# A nanobody against a response regulator domain, mutation by mutation

Look first at a phenylalanine near the end of a helix. It belongs to our target, a response regulatory domain-containing protein from Flavobacteriaceae, and our binder, a nanobody, sits against it. Every structure and outcome you will meet is computed, and none has been measured in an experiment.

The target: MAENTRILVVDDDSGIGEMLKTLLEFYGFEVTVSEKPDETEEIIKEKNIDLVMLDMLISGVNGTDVCARLRKNEATSEIPILMMSALHDAGLKCRNAGANDFIAKPFEMEDLIAKINKILDKKESQS

The starting nanobody: QVQLVETGGGLVQPGGSLRLSCTASGFTFRDSVMNWVRQAPGKGLEWLSRISTYRGPAKYADSVKGRFTISRDNAKNTLYLQMNSLQPDDTAVYFCARGVLDLEDGEPYFDSWGQGTQVTVSS

Predicted structure:
């Protein structure tokens, strides 16, 4: 029996991380929050992460570079990635870096949940 | 706009079983957290069970754990409650309800529910 879907949130703003954890847990996800982009691959493996939510700017690191790095690593190359940014037109950059989708800040709860579920639904139909 | 319609209630002997259904329309059912609640005669609302928008574990009140099973069929926009080993104190009007989270205080609440279906357990 499948248990909770596991989401990793990578964002250096602890307030946003806490809010996303509360929201996503209400919707039935298990959530790990990281403020350090260097830990992303290790956490994905250690916690069996099913989807990564990745902020575009993390302590001066461009999230699209993290996304591209995950795609080049064979162990993480297929993991679903939803990128987040305050820049409303960042979607093409995110997709070019290999993200599955993009959501602009500020976002509505229903829109976030719908995008997560859509990404996860596509992964299931492909496996 | 949002509409929830419960069916499947009725009269049943103690120890019996019933399966309740709740048909949903007017919102994206598959993305919603859904609940069953009941109201016994002369009493307040009692939360029974919750099922998440994804394949997370269902949650149950201690009073029904092991006897009741919540499930959903997203293709049919339908929520179910399988009720086994029914006893007279399970007599109530049963409601399905959509749960939402108030992000300011972190508290869940129900923003929509149906008119309910009566379950009567009597020998």
């Amino acid at each position: 029996m499948a248990e909770n879907t596991r989401i990793l949130v990578v964002d250096d703003d602890s307030g946003i991380g806490e809010m996303l954890k509360t929201l996503l847990e209400f919707y039935g996800f298990e959530v790990t929050v990281s403020e350090k982009p260097d830990e992303t691959e290790e956490i994905i493996k250690e916690k069996n992460i099913d989807l990564v939510m990745l902020d575009m700017l993390i302590s001066g690191v461009n999230g699209t570079d993290v996304c591209a790095r995950l795609r080049k690593n064979e162990a993480t190359s297929e993991i679903p990635i939803l990128m987040m940014s305050a820049l409303h037109d960042a979607g093409l950059k995110c997709r070019n870096a290999g993200a599955n989708d993009f959501i602009a800040k500020p976002f509505e709860m229903e829109d976030l949940i719908a995008k997560i579920n859509k990404i996860l639904d596509k992964k299931e139909s492909q496996s | 706009q949002v509409q929830l319609v419960e069916t499947g209630g009725g009269l049943v002997q103690p120890g019996g079983s019933l399966r309740l259904s709740c048909t949903a329309s007017g919102f994206t059912f598959r993305d919603s957290v859904m609940n069953w609640v009941r109201q016994a005669p002369g009493k307040g609302l009692e939360w029974l069970s919750r099922i998440s928008t994804y394949r997370g574990p269902a949650k149950y009140a201690d009073s029904v754990k092991g006897r009741f099973t919540i499930s959903r069929d997203n293709a049919k926009n339908t929520l179910y409650l399988q009720m086994n080993s029914l006893q007279p104190d399970d007599t109530a009007v049963y409601f399905c309800a959509r749960g939402v989270l108030d992000l300011e205080d972190g508290e869940p609440y129900f923003d929509s529910w149906g008119q309910g279906t009566q379950v009567t357990v009597s020998s």

We number each chain sequentially, without an antibody scheme, which makes that phenylalanine F26. Mutations are always in the binder, and each design is compared with the best so far, the working design.

## 1. V100->F and P108->I

We begin in CDR3, where V100 grazes target F26 and P108 rests against it. The form with V100->F and P108->I is predicted to grip the target less tightly. It has no reliable pose to inspect. Losing proline's rigidity may loosen the loop, but we cannot separate the two mutations.

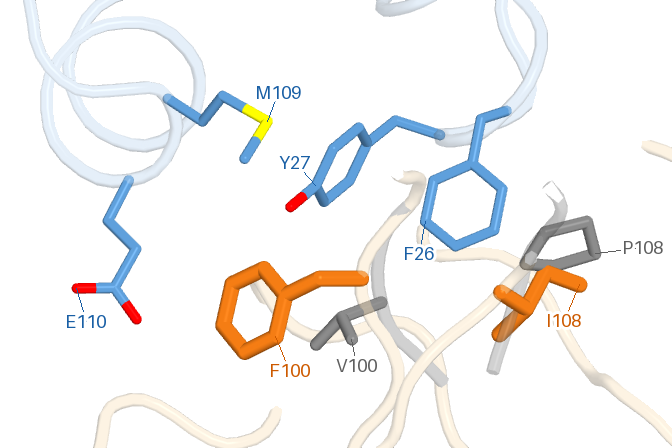
V100->F and P108->I near target F26 and M109, with old side chains gray, new ones orange and target residues blue. Here and below, any dashes link polar atoms that lie close in one sampled model; the text goes by what most predictions agree on, which may be fewer bonds.

## 2. R30->Q and G56->P

In CDR1, R30 forms a salt bridge with target D121, while G56 in CDR2 brushes target N4 and G28. According to the prediction, R30->Q with G56->P greatly decreases binding. The placement becomes uncertain. Glutamine gives up the charge and proline restricts the backbone, so either could be responsible.

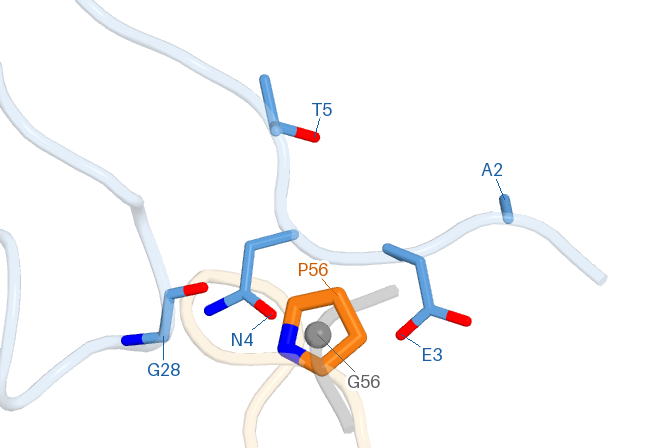
G56->P, laid onto the earlier pose, near target N4 and G28.

## 3. V100->S and G106->M

Let's talk about V100->S and G106->M in CDR3. The valine skims target F26, and the glycine has no steady partner. The pair helps predicted binding, giving us a new working design.

M106 now lies against target M19 and T22, and binder R50 meets F26, while S100 only grazes F26 and M109. Methionine's flexible, greasy chain plausibly covers helix surface that glycine could not reach, though serine may contribute.

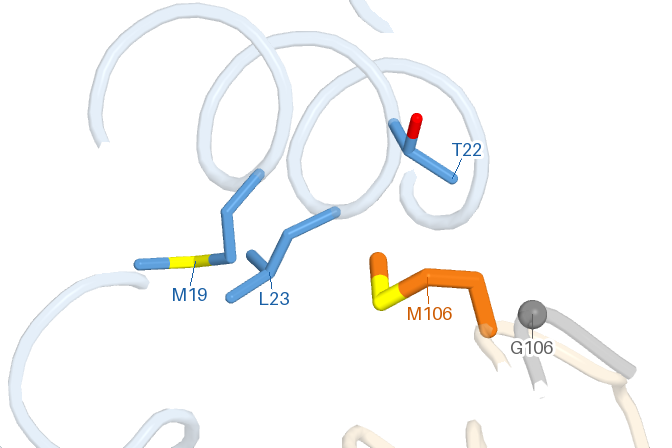
G106->M beside target M19, T22 and L23.

## 4. S52->N and L101->N

S52 in CDR2 lightly touches target Y27 and G28, and L101 in CDR3 nestles among target L23, F26 and M109. Here's what S52->N and L101->N do to this binder: they sharply lower predicted affinity. No dependable pose emerges. A polar amide probably suits that hydrophobic patch poorly, and asparagine may also crowd position 52.

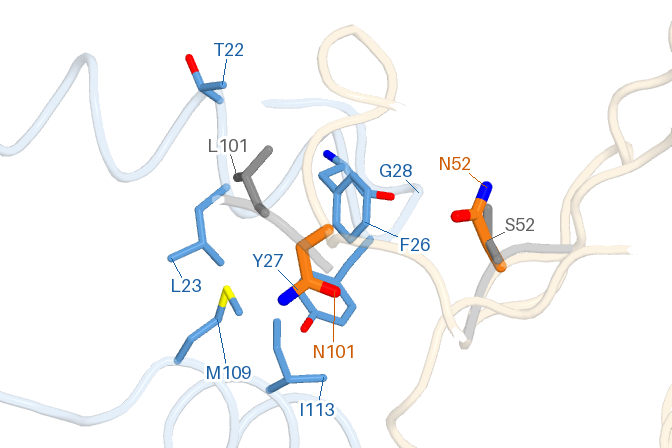
L101->N and S52->N, laid onto the earlier pose, near target L23, F26, Y27 and M109.

## 5. T53->Y and R55->S

In CDR2, T53 leans on target Y27 and hydrogen-bonds to its backbone, and R55 makes a salt bridge with target E124. The form with T53->Y and R55->S is expected to grip far less tightly. We get no trustworthy contacts, but tyrosine may be too bulky, and serine cannot replace the charge.

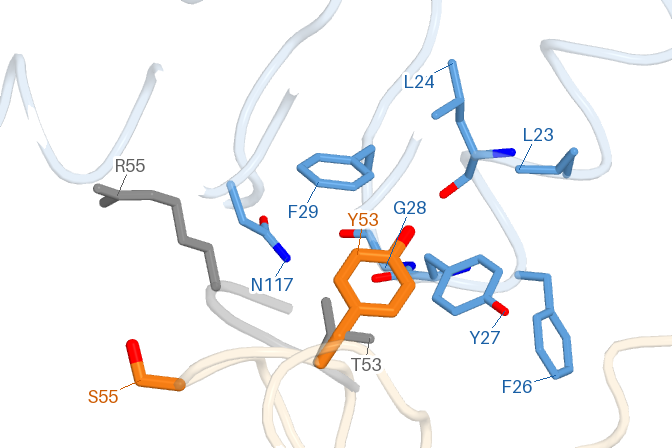
T53->Y and R55->S, laid onto the earlier pose, with target Y27, F29 and N117.

## 6. R30->Y and R55->F

These two arginines pair with target D121 and E124, respectively. In the computed result, R30->Y with R55->F greatly decreases binding. The complex cannot be placed with confidence, possibly because neither aromatic ring offers a positive charge to this acidic stretch of helix.

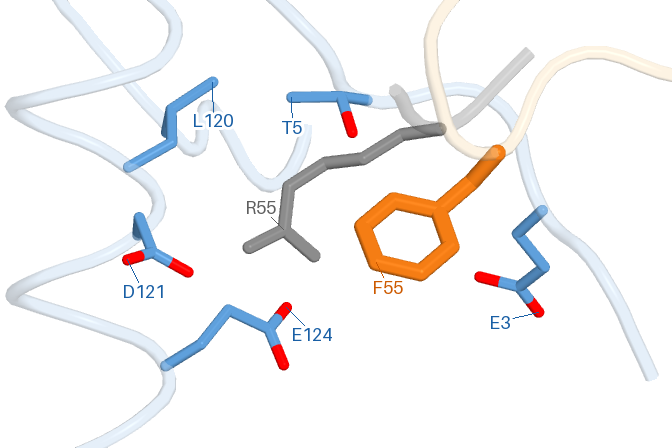
R55->F near target L120, D121 and E124.

## 7. V33->W and S52->A

Let's turn to V33->W and S52->A. V33 in CDR1 sits against target F26 and Y27, and S52 brushes Y27 and G28. The pair badly hurts predicted binding and leaves the pose unsettled. Tryptophan may overfill a space that suits valine, although we cannot clear alanine of blame.

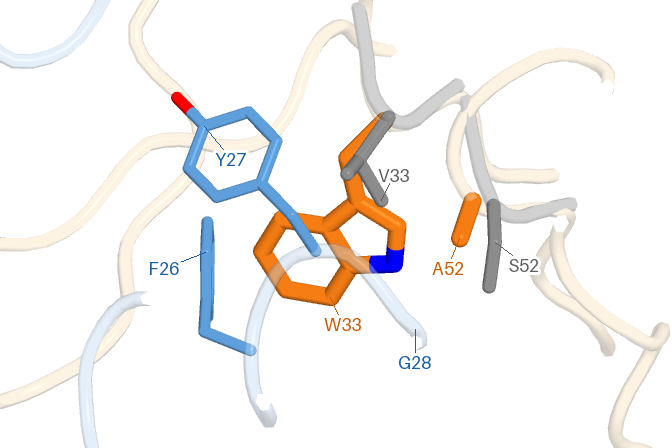
V33->W and S52->A beside target F26, Y27 and G28.

## 8. Y54->F and G56->A

In CDR2, Y54 contacts target N117 and hydrogen-bonds to E124, while G56 just reaches target G28. Here's what Y54->F and G56->A do: they raise predicted affinity, and we carry both forward.

F54 settles against target F29, L120, D121 and E124, with a backbone hydrogen bond to T5. A56 rests on G28, while binder R50 loses its contacts with F26. Without its hydroxyl, the ring may fit better among nonpolar neighbours, though alanine's methyl could help too.

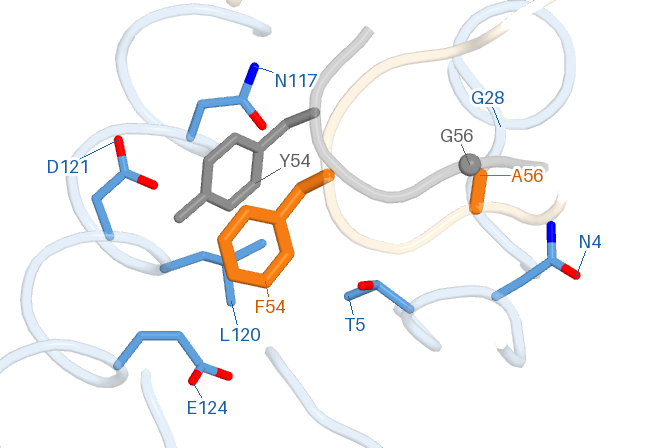
Y54->F and G56->A near target T5, G28, L120 and E124.

## 9. S100->W

Back in CDR3, S100 makes only glancing contact with target F26 and M109. The S100->W form is predicted to grip about as tightly, so we keep serine. Tryptophan does lie against target M109 and E110, and binder P57 reaches target A2. These added contacts do not explain the level outcome.

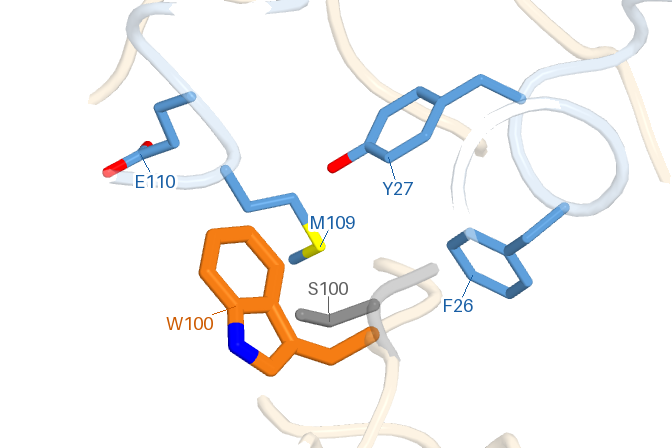
S100->W near target F26, M109 and E110.

## 10. G99->R

Next door, G99 skims target F26. According to the prediction, G99->R greatly decreases binding. No reliable pose remains, and here a single mutation is responsible. There may be no room for a long, charged side chain, or the loop may need glycine's flexibility.

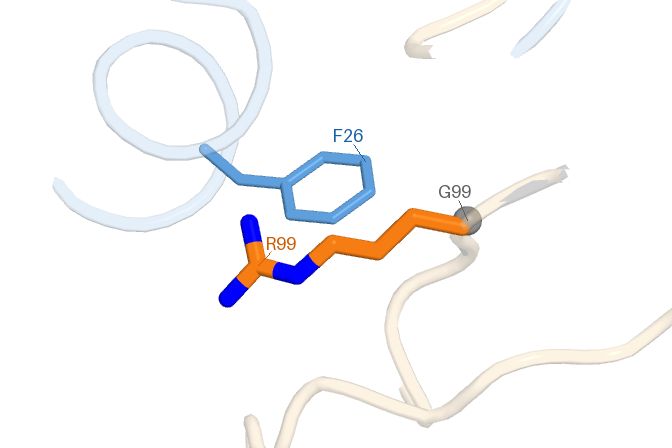
G99->R beside target F26.

## 11. R30->T and V33->S

Let's talk about R30->T and V33->S in CDR1, where arginine pairs with target D121 and valine meets target F26 and Y27. Together they severely hurt modelled binding. The contacts are uncertain, but removing both a charge and a nonpolar partner for those rings is a plausible cause.

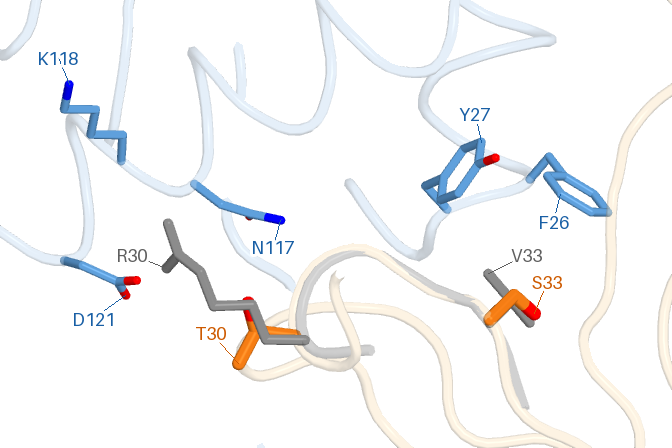
V33->S and R30->T near target F26, Y27 and D121.

## 12. R30->S and S52->D

R30 still bridges to target D121, and S52 lightly touches target F26, Y27 and G28. Here's what R30->S and S52->D do: they steeply lower expected affinity. No convincing pose appears. Besides the missing positive charge, aspartate may be costly to bury beside aromatic rings and backbone carbonyls.

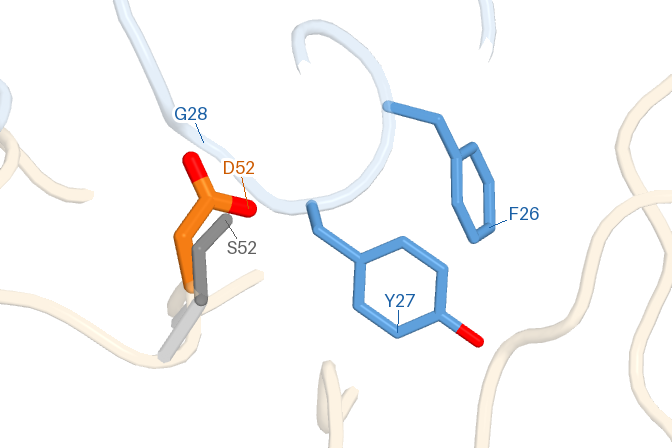
S52->D beside target F26, Y27 and G28.

## 13. R30->K and L101->I

Again we start from R30 paired with target D121, and from L101 against target L23 and F26. The form with R30->K and L101->I is predicted to hold on about as tightly, so the working design stays.

K30 only grazes D121, I101 meets target F26 and M109, and binder R50 gains a hydrogen bond to the F26 backbone. Perhaps keeping a positive charge and a branched hydrophobe is enough, even without a steady salt bridge.

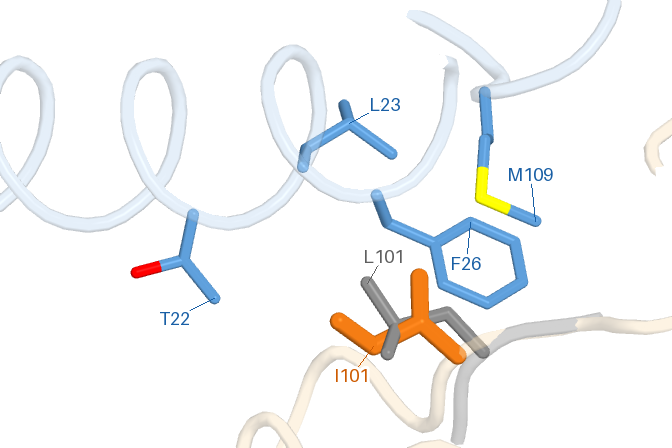
L101->I near target L23, F26 and M109.

## 14. S52->G

S52 sits at the edge of contact with target F26, Y27 and G28. According to the prediction, S52->G increases binding, and it joins the working design.

Glycine itself merely brushes Y27, but the contacts around it shift. Binder T53 trades a hydrogen bond to the Y27 backbone for one to target N117, which binder R30 now also touches. Binder P57 replaces A56 against G28. Removing the side chain probably lets CDR2 settle more comfortably.

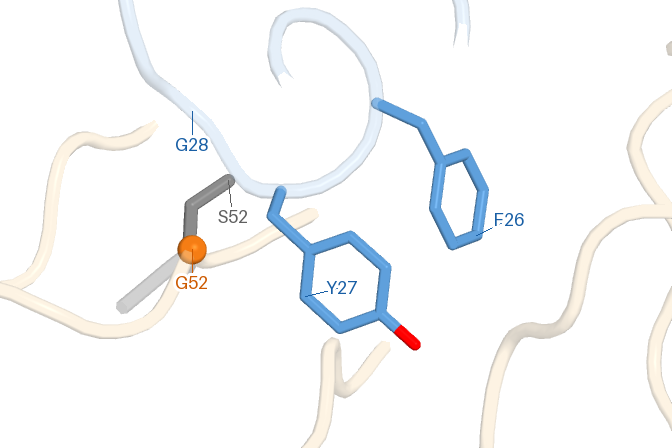
S52->G beside target F26, Y27 and G28.

## 15. D31->I and M106->Q

Let's consider D31->I and M106->Q. D31 in CDR1 touches target A114 and hydrogen-bonds to N117, while M106 covers target M19, T22 and L23. The pair badly hurts predicted binding, leaving no dependable pose. Either mismatch could explain it: isoleucine's side chain cannot hydrogen-bond, and glutamine brings polarity to a greasy surface.

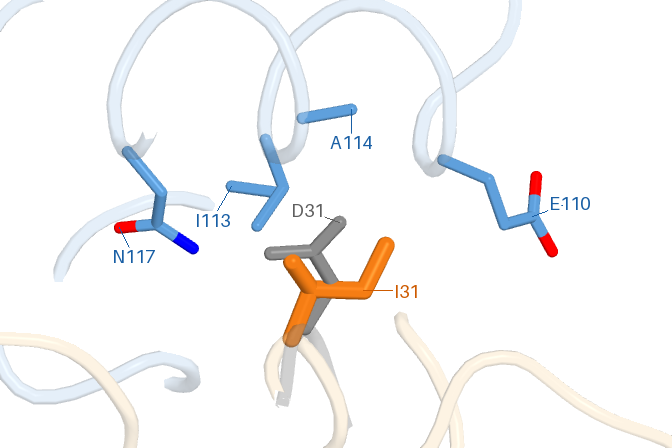
D31->I, laid onto the earlier pose, near target A114 and N117.

## What this target wants

The best overall is design 14, carrying S52->G, Y54->F, G56->A, V100->S and G106->M. It is predicted to bind far better than the start, with a confidently modelled interface.

Its sequence: QVQLVETGGGLVQPGGSLRLSCTASGFTFRDSVMNWVRQAPGKGLEWLSRIGTFRAPAKYADSVKGRFTISRDNAKNTLYLQMNSLQPDDTAVYFCARGSLDLEDMEPYFDSWGQGTQVTVSS

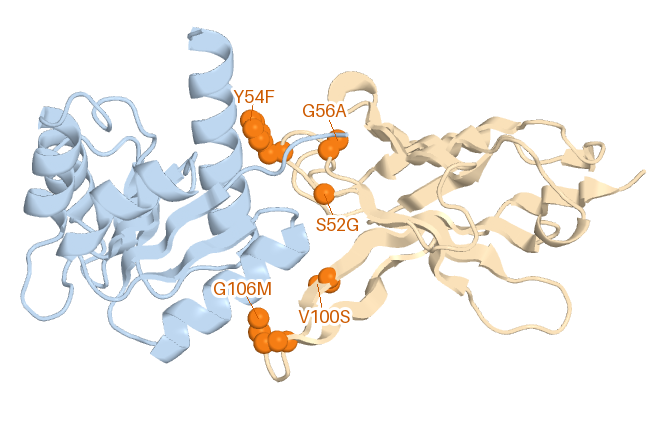
The whole final complex, with the target pale blue, the binder pale orange and side chains that differ from the start as orange spheres.

First, the predictions favor moderately sized nonpolar side chains around target F26, supplied by binder V33, L101 and P108. Binder M106 extends that cover to target M19, T22 and L23, and binder F54 lays an aromatic ring against target F29 and L120.

Second, they favor polar partners along the target's last helix: positive charges at binder positions 30 and 55 facing D121 and E124, and hydrogen bonds from binder D31 and T53 to N117.

Third, they favor small residues where the binder passes close to target F26 through G28, with glycine at 52 and 99 and alanine at 56. Position 100 is more forgiving, accepting serine or tryptophan.

They disfavor removing those positive charges, making the hydrophobic contacts polar, and adding bulk at binder positions 33, 53 or 99. Most of these preferences are inferred from paired mutations, since only S52->G, G99->R and S100->W are tested alone.